Biochemist: The target is 2-amino-4-hydroxy-6-hydroxymethyldihydropteridine pyrophosphokinase, with this sequence: MIYVGIGSNLSSKGFSTPYQTVLSAIEHFPKFGLKVRKQSDLYESEPVPISSQPWFVNGVVEISSTKGASDILKTLHSIEDLFGRKRSALNAARTLDLDLLDYKGMIINDNPNLILPHPRINKRAFVILPLQNICPDWQSPLTKQKVSDLVTLLPEDQKIRKIDYW

The starting design is an 81-residue minibinder: MLSREEYVERELRRFARRMARKYGLPRYALKRRGSYFALYFESRRGRRYLFMFDPDIPEENLREGMREVDAELARHARRRQ

This is the structural model for those sequences.
């Protein structure tokens, strides 16, 4: 199917709502023609030991759509732009990142504006862990590596945790 | 007396109780998660809220963050109507 990476980072003033931002973004997907089929648990990355450093809430969403890959990417950029237009004194960092990770297993590497599968998917714990969460059998269309194998290759010093305060 | 972090923790716990009462939120907690305080709520319909505060957050930013939490909870309280 189609997999989209979602991220939002903390504000630099000691208060932030990246969890609410990610949830709000997903709620907007249907209005843009992106049907949400599955949503991963959300994960947090903590800068160690500096408390004022920005850090992220991340997830992965499985979607369905009649759009082609290029149109999906344009749609994701439109959603990012909607969330990036909020004015505030804290507005130095982006509030939302959306990445097209995999589009129906296609390999596209001859378009500099659209590379599939996403070229950095294999090295990002904040993608690999949520992706494993919703698709434990996922395999890279390009490298044939299983998501379970990619998890074992992640650096141990990368601080990432599932959000499970509930 | 209280360290900055102990003061912030106390203020956030008082604030969490106040918000839970104000909006009728059956579940809430404040937890230390590494380098930040995680303030969470859950509504009767299961909507979840998570807010993050630095333990040494300056007072003016603490009050601003509290106002933003209140506003966020208020937005979804009106949807129950």
């Amino acid at each position: 199917m189609i997999y989209v990476g979602i991220g939002s980072n903390l504000s630099s003033k000691g208060f932030s709502t990246p969890y609410q931002t990610v949830l709000s973004a997903i709620e907007h997907f249907p209005k843009f023609g992106l049907k949400v089929r599955k949503q991963s648990d959300l994960y947090e990355s903590e800068p160690v030991p500096i408390s004022s450093q920005p850090w992220f809430v991340n997830g992965v969403v499985e979607i369905s759509s009649t759009k082609g890959a290029s149109d999906i990417l344009k749609t994701l950029h439109s959603i990012e732009d909607l969330f990036g237009r909020k004015r505030s004194a804290l507005n130095a960092a982006r509030t939302l990142d959306l990445d097209l990770l995999d589009y129906k297993g296609m390999i596209i590497n001859d378009n500099p504006n659209l590379i599939l599968p996403h070229p950095r998917i294999n090295k990002r714990a904040f993608v690999i862990l949520p992706l494993q969460n919703i698709c434990p059998d996922w395999q890279s269309p390009l490298t044939k590596q299983k998501v379970s194998d990619l998890v074992t290759l992640l650096p141990e010093d990368q601080k990432i945790r599932k959000i499970d305060y509930w | 007396m209280l360290s900055r972090e102990e003061y912030v923790e106390r203020e956030l716990r008082r604030f969490a109780r106040r918000m839970a009462r104000k909006y009728g939120l059956p579940r809430y907690a404040l937890k230390r998660r590494g380098s930040y305080f995680a303030l969470y709520f859950e509504s009767r319909r299961g909507r979840r809220y998570l807010f993050m505060f630095d333990p040494d957050i300056p007072e003016e930013n603490l009050r601003e963050g509290m106002r933003e939490v209140d506003a966020e909870l208020a937005r979804h309280a009106r949807r129950r109507q």

Where do they meet?

Structural biologist: The binder's third strand pairs with the backbone of the target's Ser16, in a loop that includes Gly14 and Phe15, and runs past the target's helical Tyr19 and Gln20. Strands 1 and 2 cover the target's Glu44, Trp55, Tyr165 and Trp166, while helix 2 meets its Phe15. All structures and effects here are computed rather than measured, with each effect resting on how a structure prediction model rates the interface.

Biochemist: What happens with R47S, V69M and E72R?

Structural biologist: The binder's Arg47, on strand 3, forms a salt bridge with target Glu27. On helix 2, Val69 touches target Phe15 and Glu72 grazes target Gln20. The mutant is predicted to impair binding. Met69 and Arg72 both reach target Thr17, but Ser47 loses the salt bridge, which may outweigh those gains.

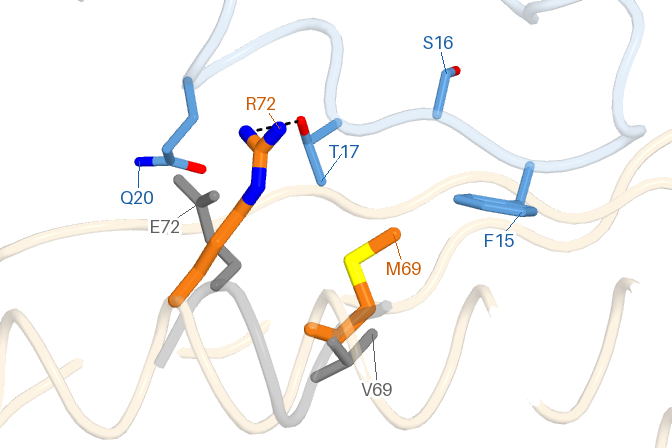
V69M and E72R near target Phe15, Thr17 and Gln20, with old side chains gray, new ones orange and target residues blue. Dashes in these pictures mark polar contacts in a single prediction; the text follows the consensus of the predictions, so the two can differ.

Biochemist: And K31R with L50A?

Structural biologist: Lys31, on binder strand 1, skims target Tyr165. Leu50, on strand 3, sits against target Tyr19, Ile163 and Tyr165. Predicted affinity decreases sharply, and the model cannot place the binder reliably. Alanine probably leaves that hydrophobic patch unfilled, though neither change is tested alone.

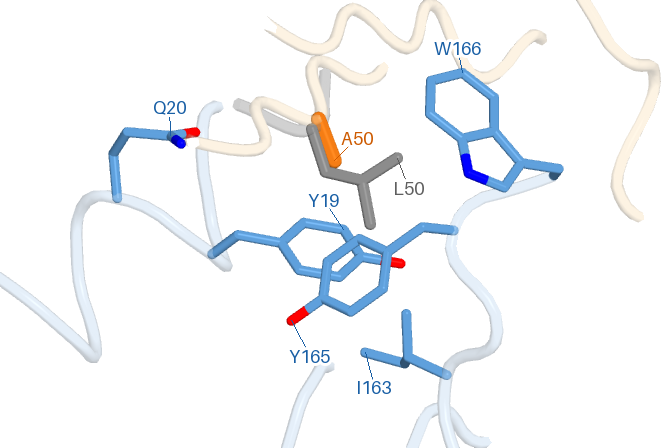
L50A beside target Tyr19, Ile163 and Tyr165.

Biochemist: What about K31N, Y40N and R79M?

Structural biologist: Besides Lys31, these replace the binder's Tyr40, which lies on strand 2 against target Tyr165 and Trp166, and Arg79, a loop residue grazing target Glu27. This is predicted to impair binding severely. No dependable structure emerges, but small, polar Asn40 would plausibly cover those rings poorly.

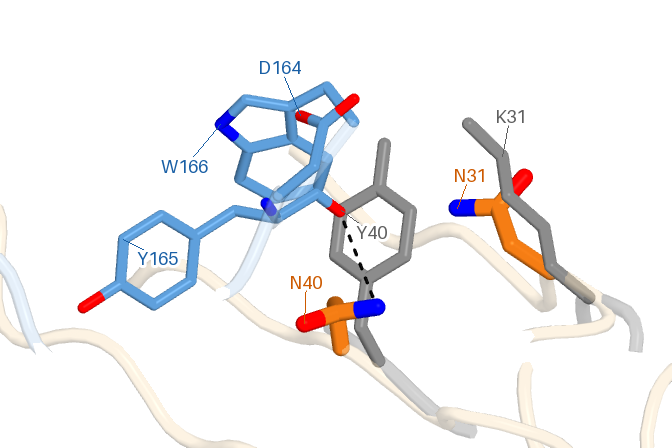
Y40N and K31N near target Tyr165 and Trp166.

Biochemist: How do Y36W, Y40L and M52Q fare?

Structural biologist: The binder's Tyr36, on strand 2 with Tyr40, hydrogen-bonds to target Glu44 and touches target Trp55. Met52, on strand 3, contacts target Leu10 and Pro18 and supplies the backbone pairing with Ser16. Predicted affinity increases, and this mutant replaces the start as the incumbent, the design that later changes build on.

Trp36 lies against target Gly14, Phe15, Ser16 and Pro54, where its broad ring may suit the loop surface. Leu40 still covers target Tyr165 and Trp166, and Gln52 keeps the pairing. No single change can take the credit.

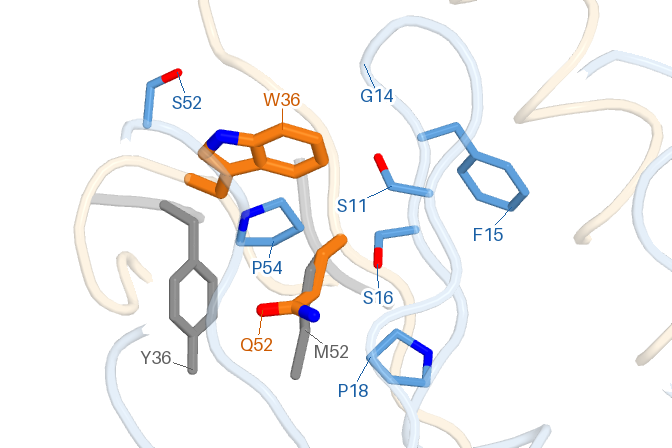
M52Q and Y36W among target Gly14, Phe15, Ser16, Pro18 and Pro54.

Biochemist: What do Y28M and L50Q do?

Structural biologist: Tyr28, on binder strand 1, brushes target Trp166, while Leu50 rests on target Tyr19. The pair is predicted to impair binding. Gln50 keeps that contact and a backbone hydrogen bond to target Gln20, but its amide may suit the greasy surroundings less well. Elsewhere, the binder's Arg33 loses its salt bridge to target Glu44.

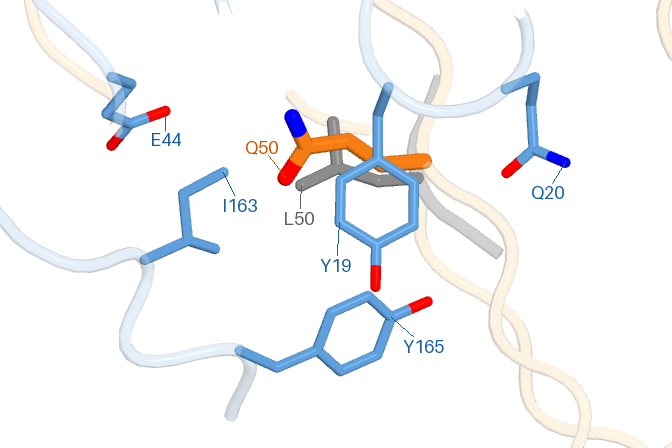
L50Q near target Tyr19, Gln20 and Tyr165.

Biochemist: And D54K with G65S?

Structural biologist: Asp54, in a binder loop, makes a backbone hydrogen bond with target Gly14, and Gly65, on helix 2, hardly reaches target Phe15. These changes are predicted to improve binding, and both join the incumbent. Lys54 preserves the backbone bond, while Ser65 now meets Phe15. That added packing may help, although the charge reversal could also matter.

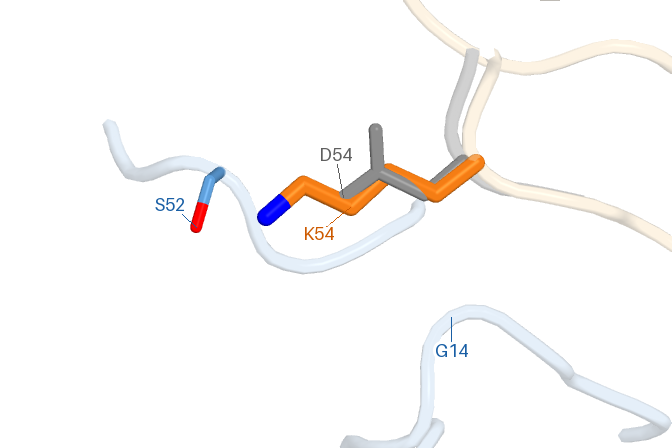
D54K beside target Gly14 and Ser52.

Biochemist: What about E42L and E68S?

Structural biologist: The binder's Glu42, on strand 2, hydrogen-bonds to target Trp166, and Glu68, on helix 2, touches target Phe15 and Leu90. Predicted affinity is essentially unchanged, so the incumbent stays. Leu42 still meets Trp166 and Ser68 still meets Phe15, suggesting that neither carboxylate is essential.

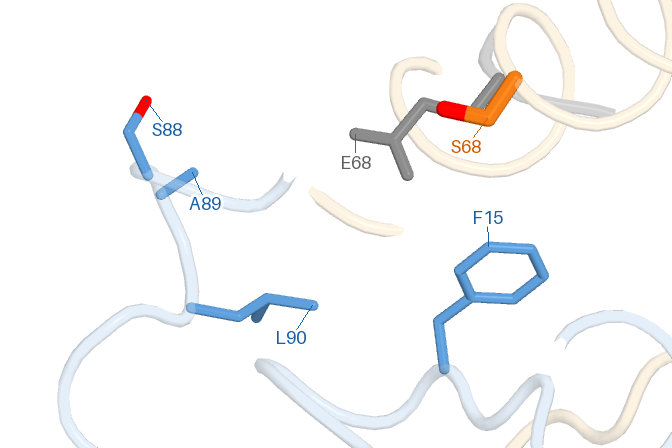
E68S near target Phe15 and Leu90.

Biochemist: How about W36R with S65G?

Structural biologist: The binder's Trp36 spans target Gly14 to Ser16 and Pro54 and hydrogen-bonds to the backbone of target Ser52, while Ser65 touches target Phe15. Predicted affinity decreases greatly. Arg36 retains only Pro54, and Gly65 has little hold on Phe15. Both changes uncover the same target loop, which likely explains the drop.

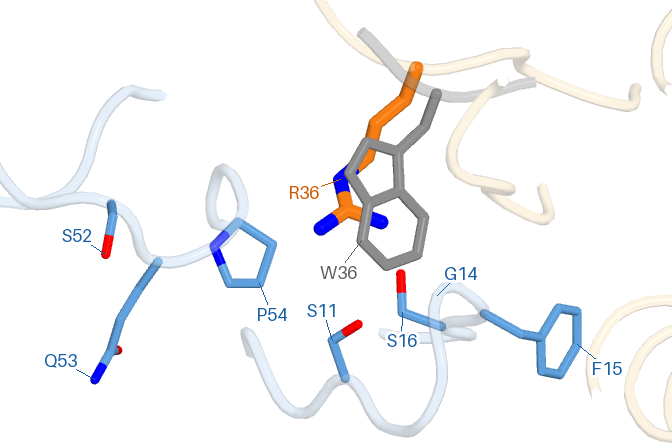
W36R among target Gly14, Phe15, Ser16, Ser52 and Pro54.

Biochemist: What follows from R48V, F53H and R75Q?

Structural biologist: On binder strand 3, Arg48 lies against target Tyr19 and Tyr165, and Phe53 against target Phe15. Arg75, on helix 2, has no lasting partner on the target. The mutant is predicted to impair binding markedly. Val48 and His53 keep the same neighbors, so their contacts do not explain it, though lost hydrogen bonds from the binder's backbone to Tyr165 may contribute.

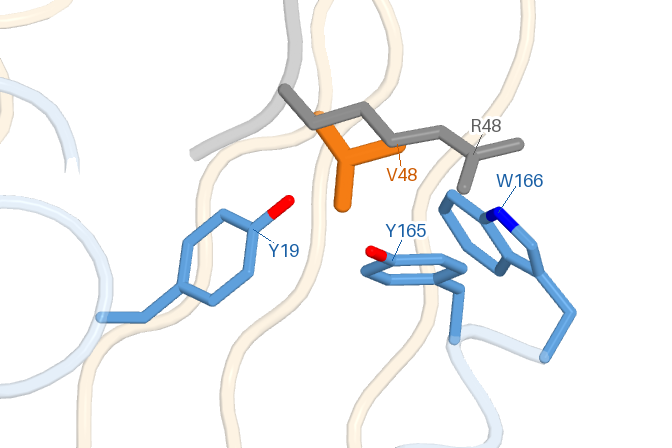
R48V beside target Tyr19, Tyr165 and Trp166.

Biochemist: And Y28M with E72F?

Structural biologist: The binder's Tyr28 and Glu72 only graze target Trp166 and Gln20, respectively. Predicted affinity increases, making this the incumbent. Met28 remains peripheral, whereas Phe72 settles against Gln20, and the binder's Ala29 and Lys31 gain contact with target Tyr165. The new ring offers a plausible explanation, but its effect is not isolated.

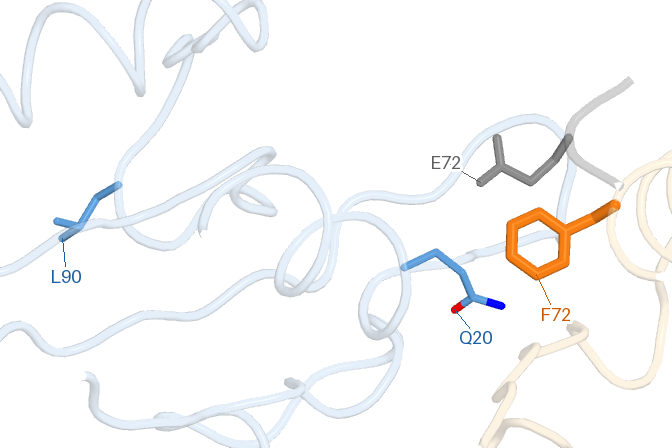
E72F near target Gln20 and Leu90.

Biochemist: What does L50Q do alongside N61D?

Structural biologist: The binder's Leu50 now touches target Tyr19 and Tyr165, and Asn61, on helix 2, touches target Lys13. There is a large decrease in predicted affinity. Asp61 keeps its neighbor, but the binder's Gln50, Ala29, Lys31 and Arg33 no longer rest on Tyr165. Every replacement of Leu50 so far accompanies a decline, suggesting a need for hydrophobic bulk there.

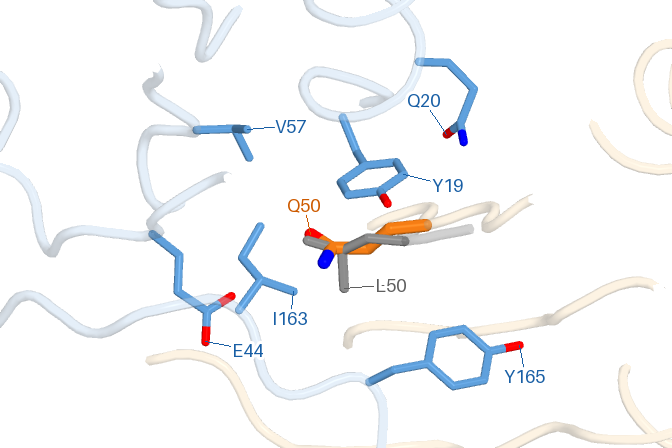
L50Q among target Tyr19, Ile163 and Tyr165.

Biochemist: What about M28Y, A29V and W36Y?

Structural biologist: On binder strand 1, Met28 skims target Trp166 and Ala29 meets target Tyr165. Trp36 bridges the target loops around Gly14 and Pro54. These changes are predicted to impair binding strongly. Tyr28 stays marginal and Val29 adds contact with Trp166, but Tyr36 turns toward target Leu10, Glu44 and Trp55. Tyrosine seems unable to bridge the loops as tryptophan does.

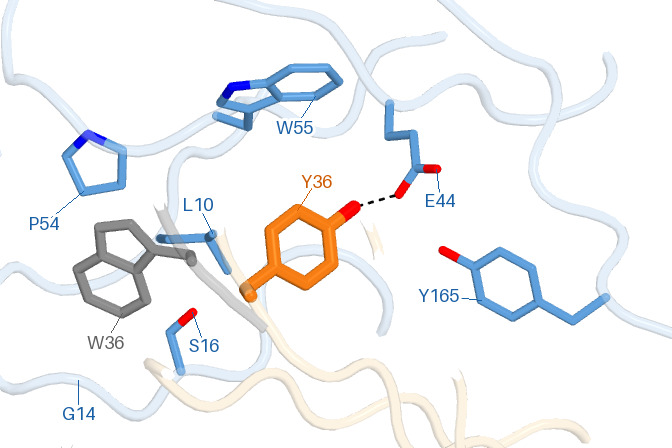
W36Y near target Leu10, Gly14, Glu44, Pro54 and Trp55.

Biochemist: How do K31G, R33V and F41V fare?

Structural biologist: The binder's Lys31 touches target Tyr165. Arg33, also on strand 1, forms a salt bridge with target Glu44 and lies along target Trp55, Arg161 and Tyr165. Phe41, on strand 2, brushes target Trp166. Predicted affinity decreases steeply, with no trustworthy complex to inspect. Valine lacks arginine's reach and charge, and glycine may loosen the strand.

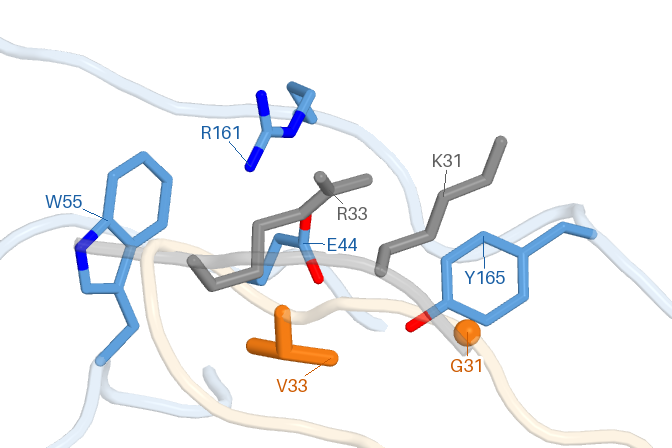
R33V and K31G beside target Glu44, Trp55, Arg161 and Tyr165.

Biochemist: And L40W, F53I and E64A?

Structural biologist: The binder's Leu40 nestles against target Ile163, Tyr165 and Trp166, Phe53 meets target Phe15, and Glu64, on helix 2, grazes target Lys13. The combination is predicted to impair binding substantially. Trp40 loses Ile163, Ile53 scarcely reaches Phe15, and Ala64 makes no stable contact. Excess bulk at 40 or the missing ring at 53 could be responsible.

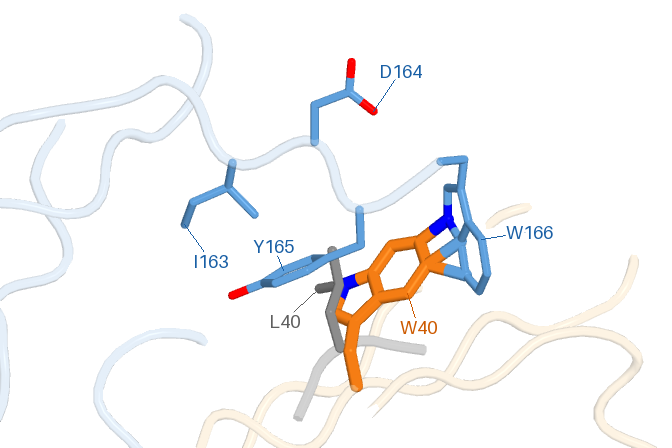
L40W near target Ile163, Tyr165 and Trp166.

Biochemist: What happens with R27E, R33E and A38T?

Structural biologist: On binder strand 1, Arg27 touches target Trp166 and Arg33 pairs with target Glu44. Ala38, on strand 2, sits against target Tyr165. Predicted affinity decreases sharply. Glu27 disengages, and Thr38 only skims Tyr165. Glu33 gains a salt bridge to target Arg161 but puts negative charge beside Glu44, so repulsion may compound the lost packing.

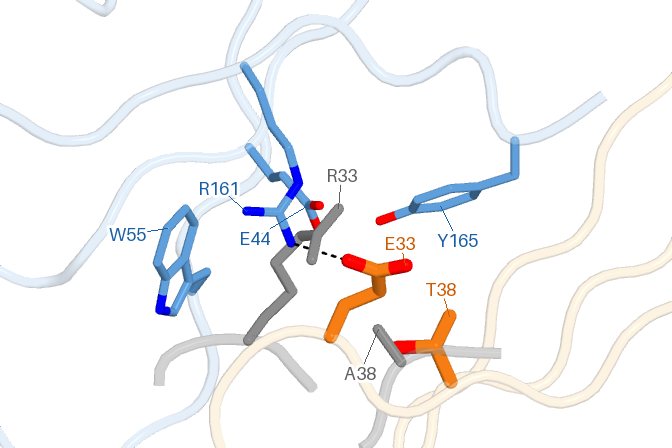
R33E and A38T near target Glu44, Arg161 and Tyr165.

Biochemist: How about R48Q, Q52R and F53W?

Structural biologist: The binder's Arg48 touches target Tyr19 and now forms a salt bridge with target Asp164. Gln52 hydrogen-bonds to target Ser16 and the Trp55 backbone, and Phe53 meets target Phe15. Predicted affinity holds about level, and the incumbent remains. Gln48 hydrogen-bonds to Tyr19, Trp53 still covers Phe15, and Arg52 keeps both backbone partners. Its new salt bridge to target Glu44 may offset the one lost.

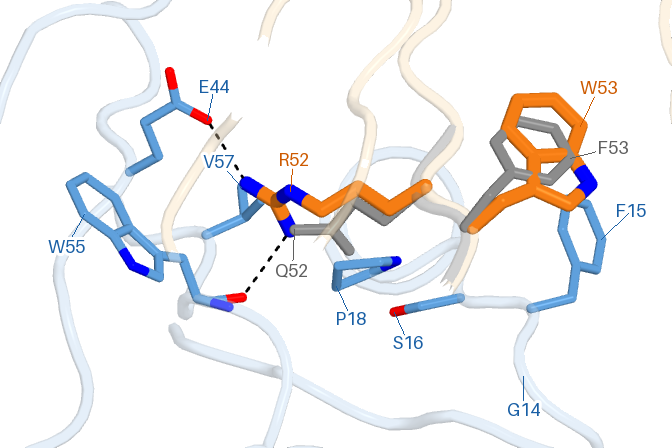
Q52R and F53W among target Phe15, Ser16, Glu44 and Trp55.

Biochemist: And A38L with Q52L?

Structural biologist: The binder's Ala38 abuts target Tyr165, while Gln52 bonds to target Ser16 and Trp55. The mutant is predicted to impair binding greatly. Leu38 meets target Tyr19 instead, and strand 1 loses packing against Tyr165. Leu52 touches target Leu10, Pro18 and Tyr19 but cannot make side-chain hydrogen bonds. Crowding and lost polar contacts may both contribute.

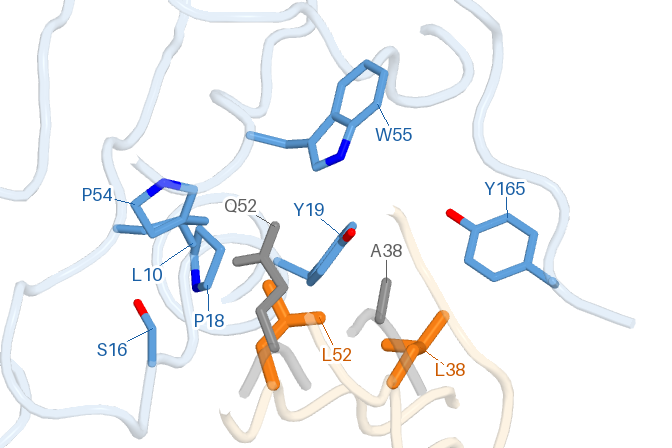
Q52L and A38L near target Ser16, Pro18, Tyr19, Trp55 and Tyr165.

Biochemist: Which design comes out best overall?

Structural biologist: The incumbent carrying Y28M, Y36W, Y40L, M52Q, D54K, G65S and E72F. Its interface is confidently modelled, and its predicted affinity is far above that of the start. Its sequence is: MLSREEYVERELRRFARRMARKYGLPRMALKRRGSWFALLFESRRGRRYLFQFKPDIPEENLRESMREVDAFLARHARRRQ

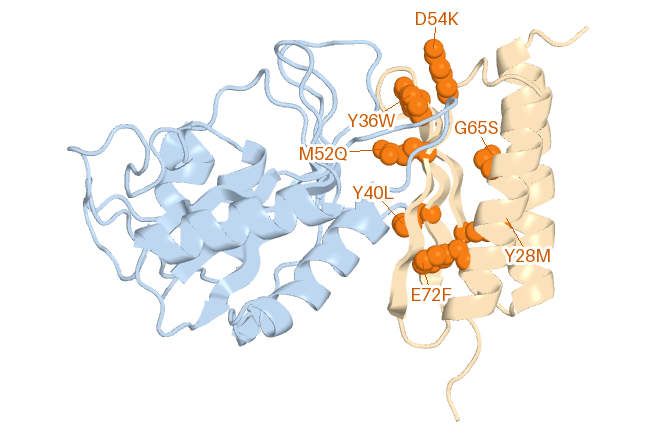
The final complex, with the target pale blue, the binder pale orange and side chains that differ from the start as orange spheres.

Biochemist: So what does this target want from a binder?

Structural biologist: The changes come in groups, so each preference is an inference. The predictions favor backbone pairing from binder positions 52 and 54 to target Ser16 and Gly14, with tryptophan at 36 bridging the neighboring loops. They favor a long hydrogen-bond donor at 52, either glutamine or arginine, and phenylalanine or tryptophan at 53 against target Phe15. Leucines at 40 and 50 suit the patch around target Tyr165, with small alanine at 38 and arginine at 33 reaching target Glu44. Serine at 65 and phenylalanine at 72 may add useful packing.

In the binder, the predictions argue against small or polar replacements at 40 and 50, extra bulk at 38 or 40, valine or glutamate at 33, and giving up the tryptophan at 36.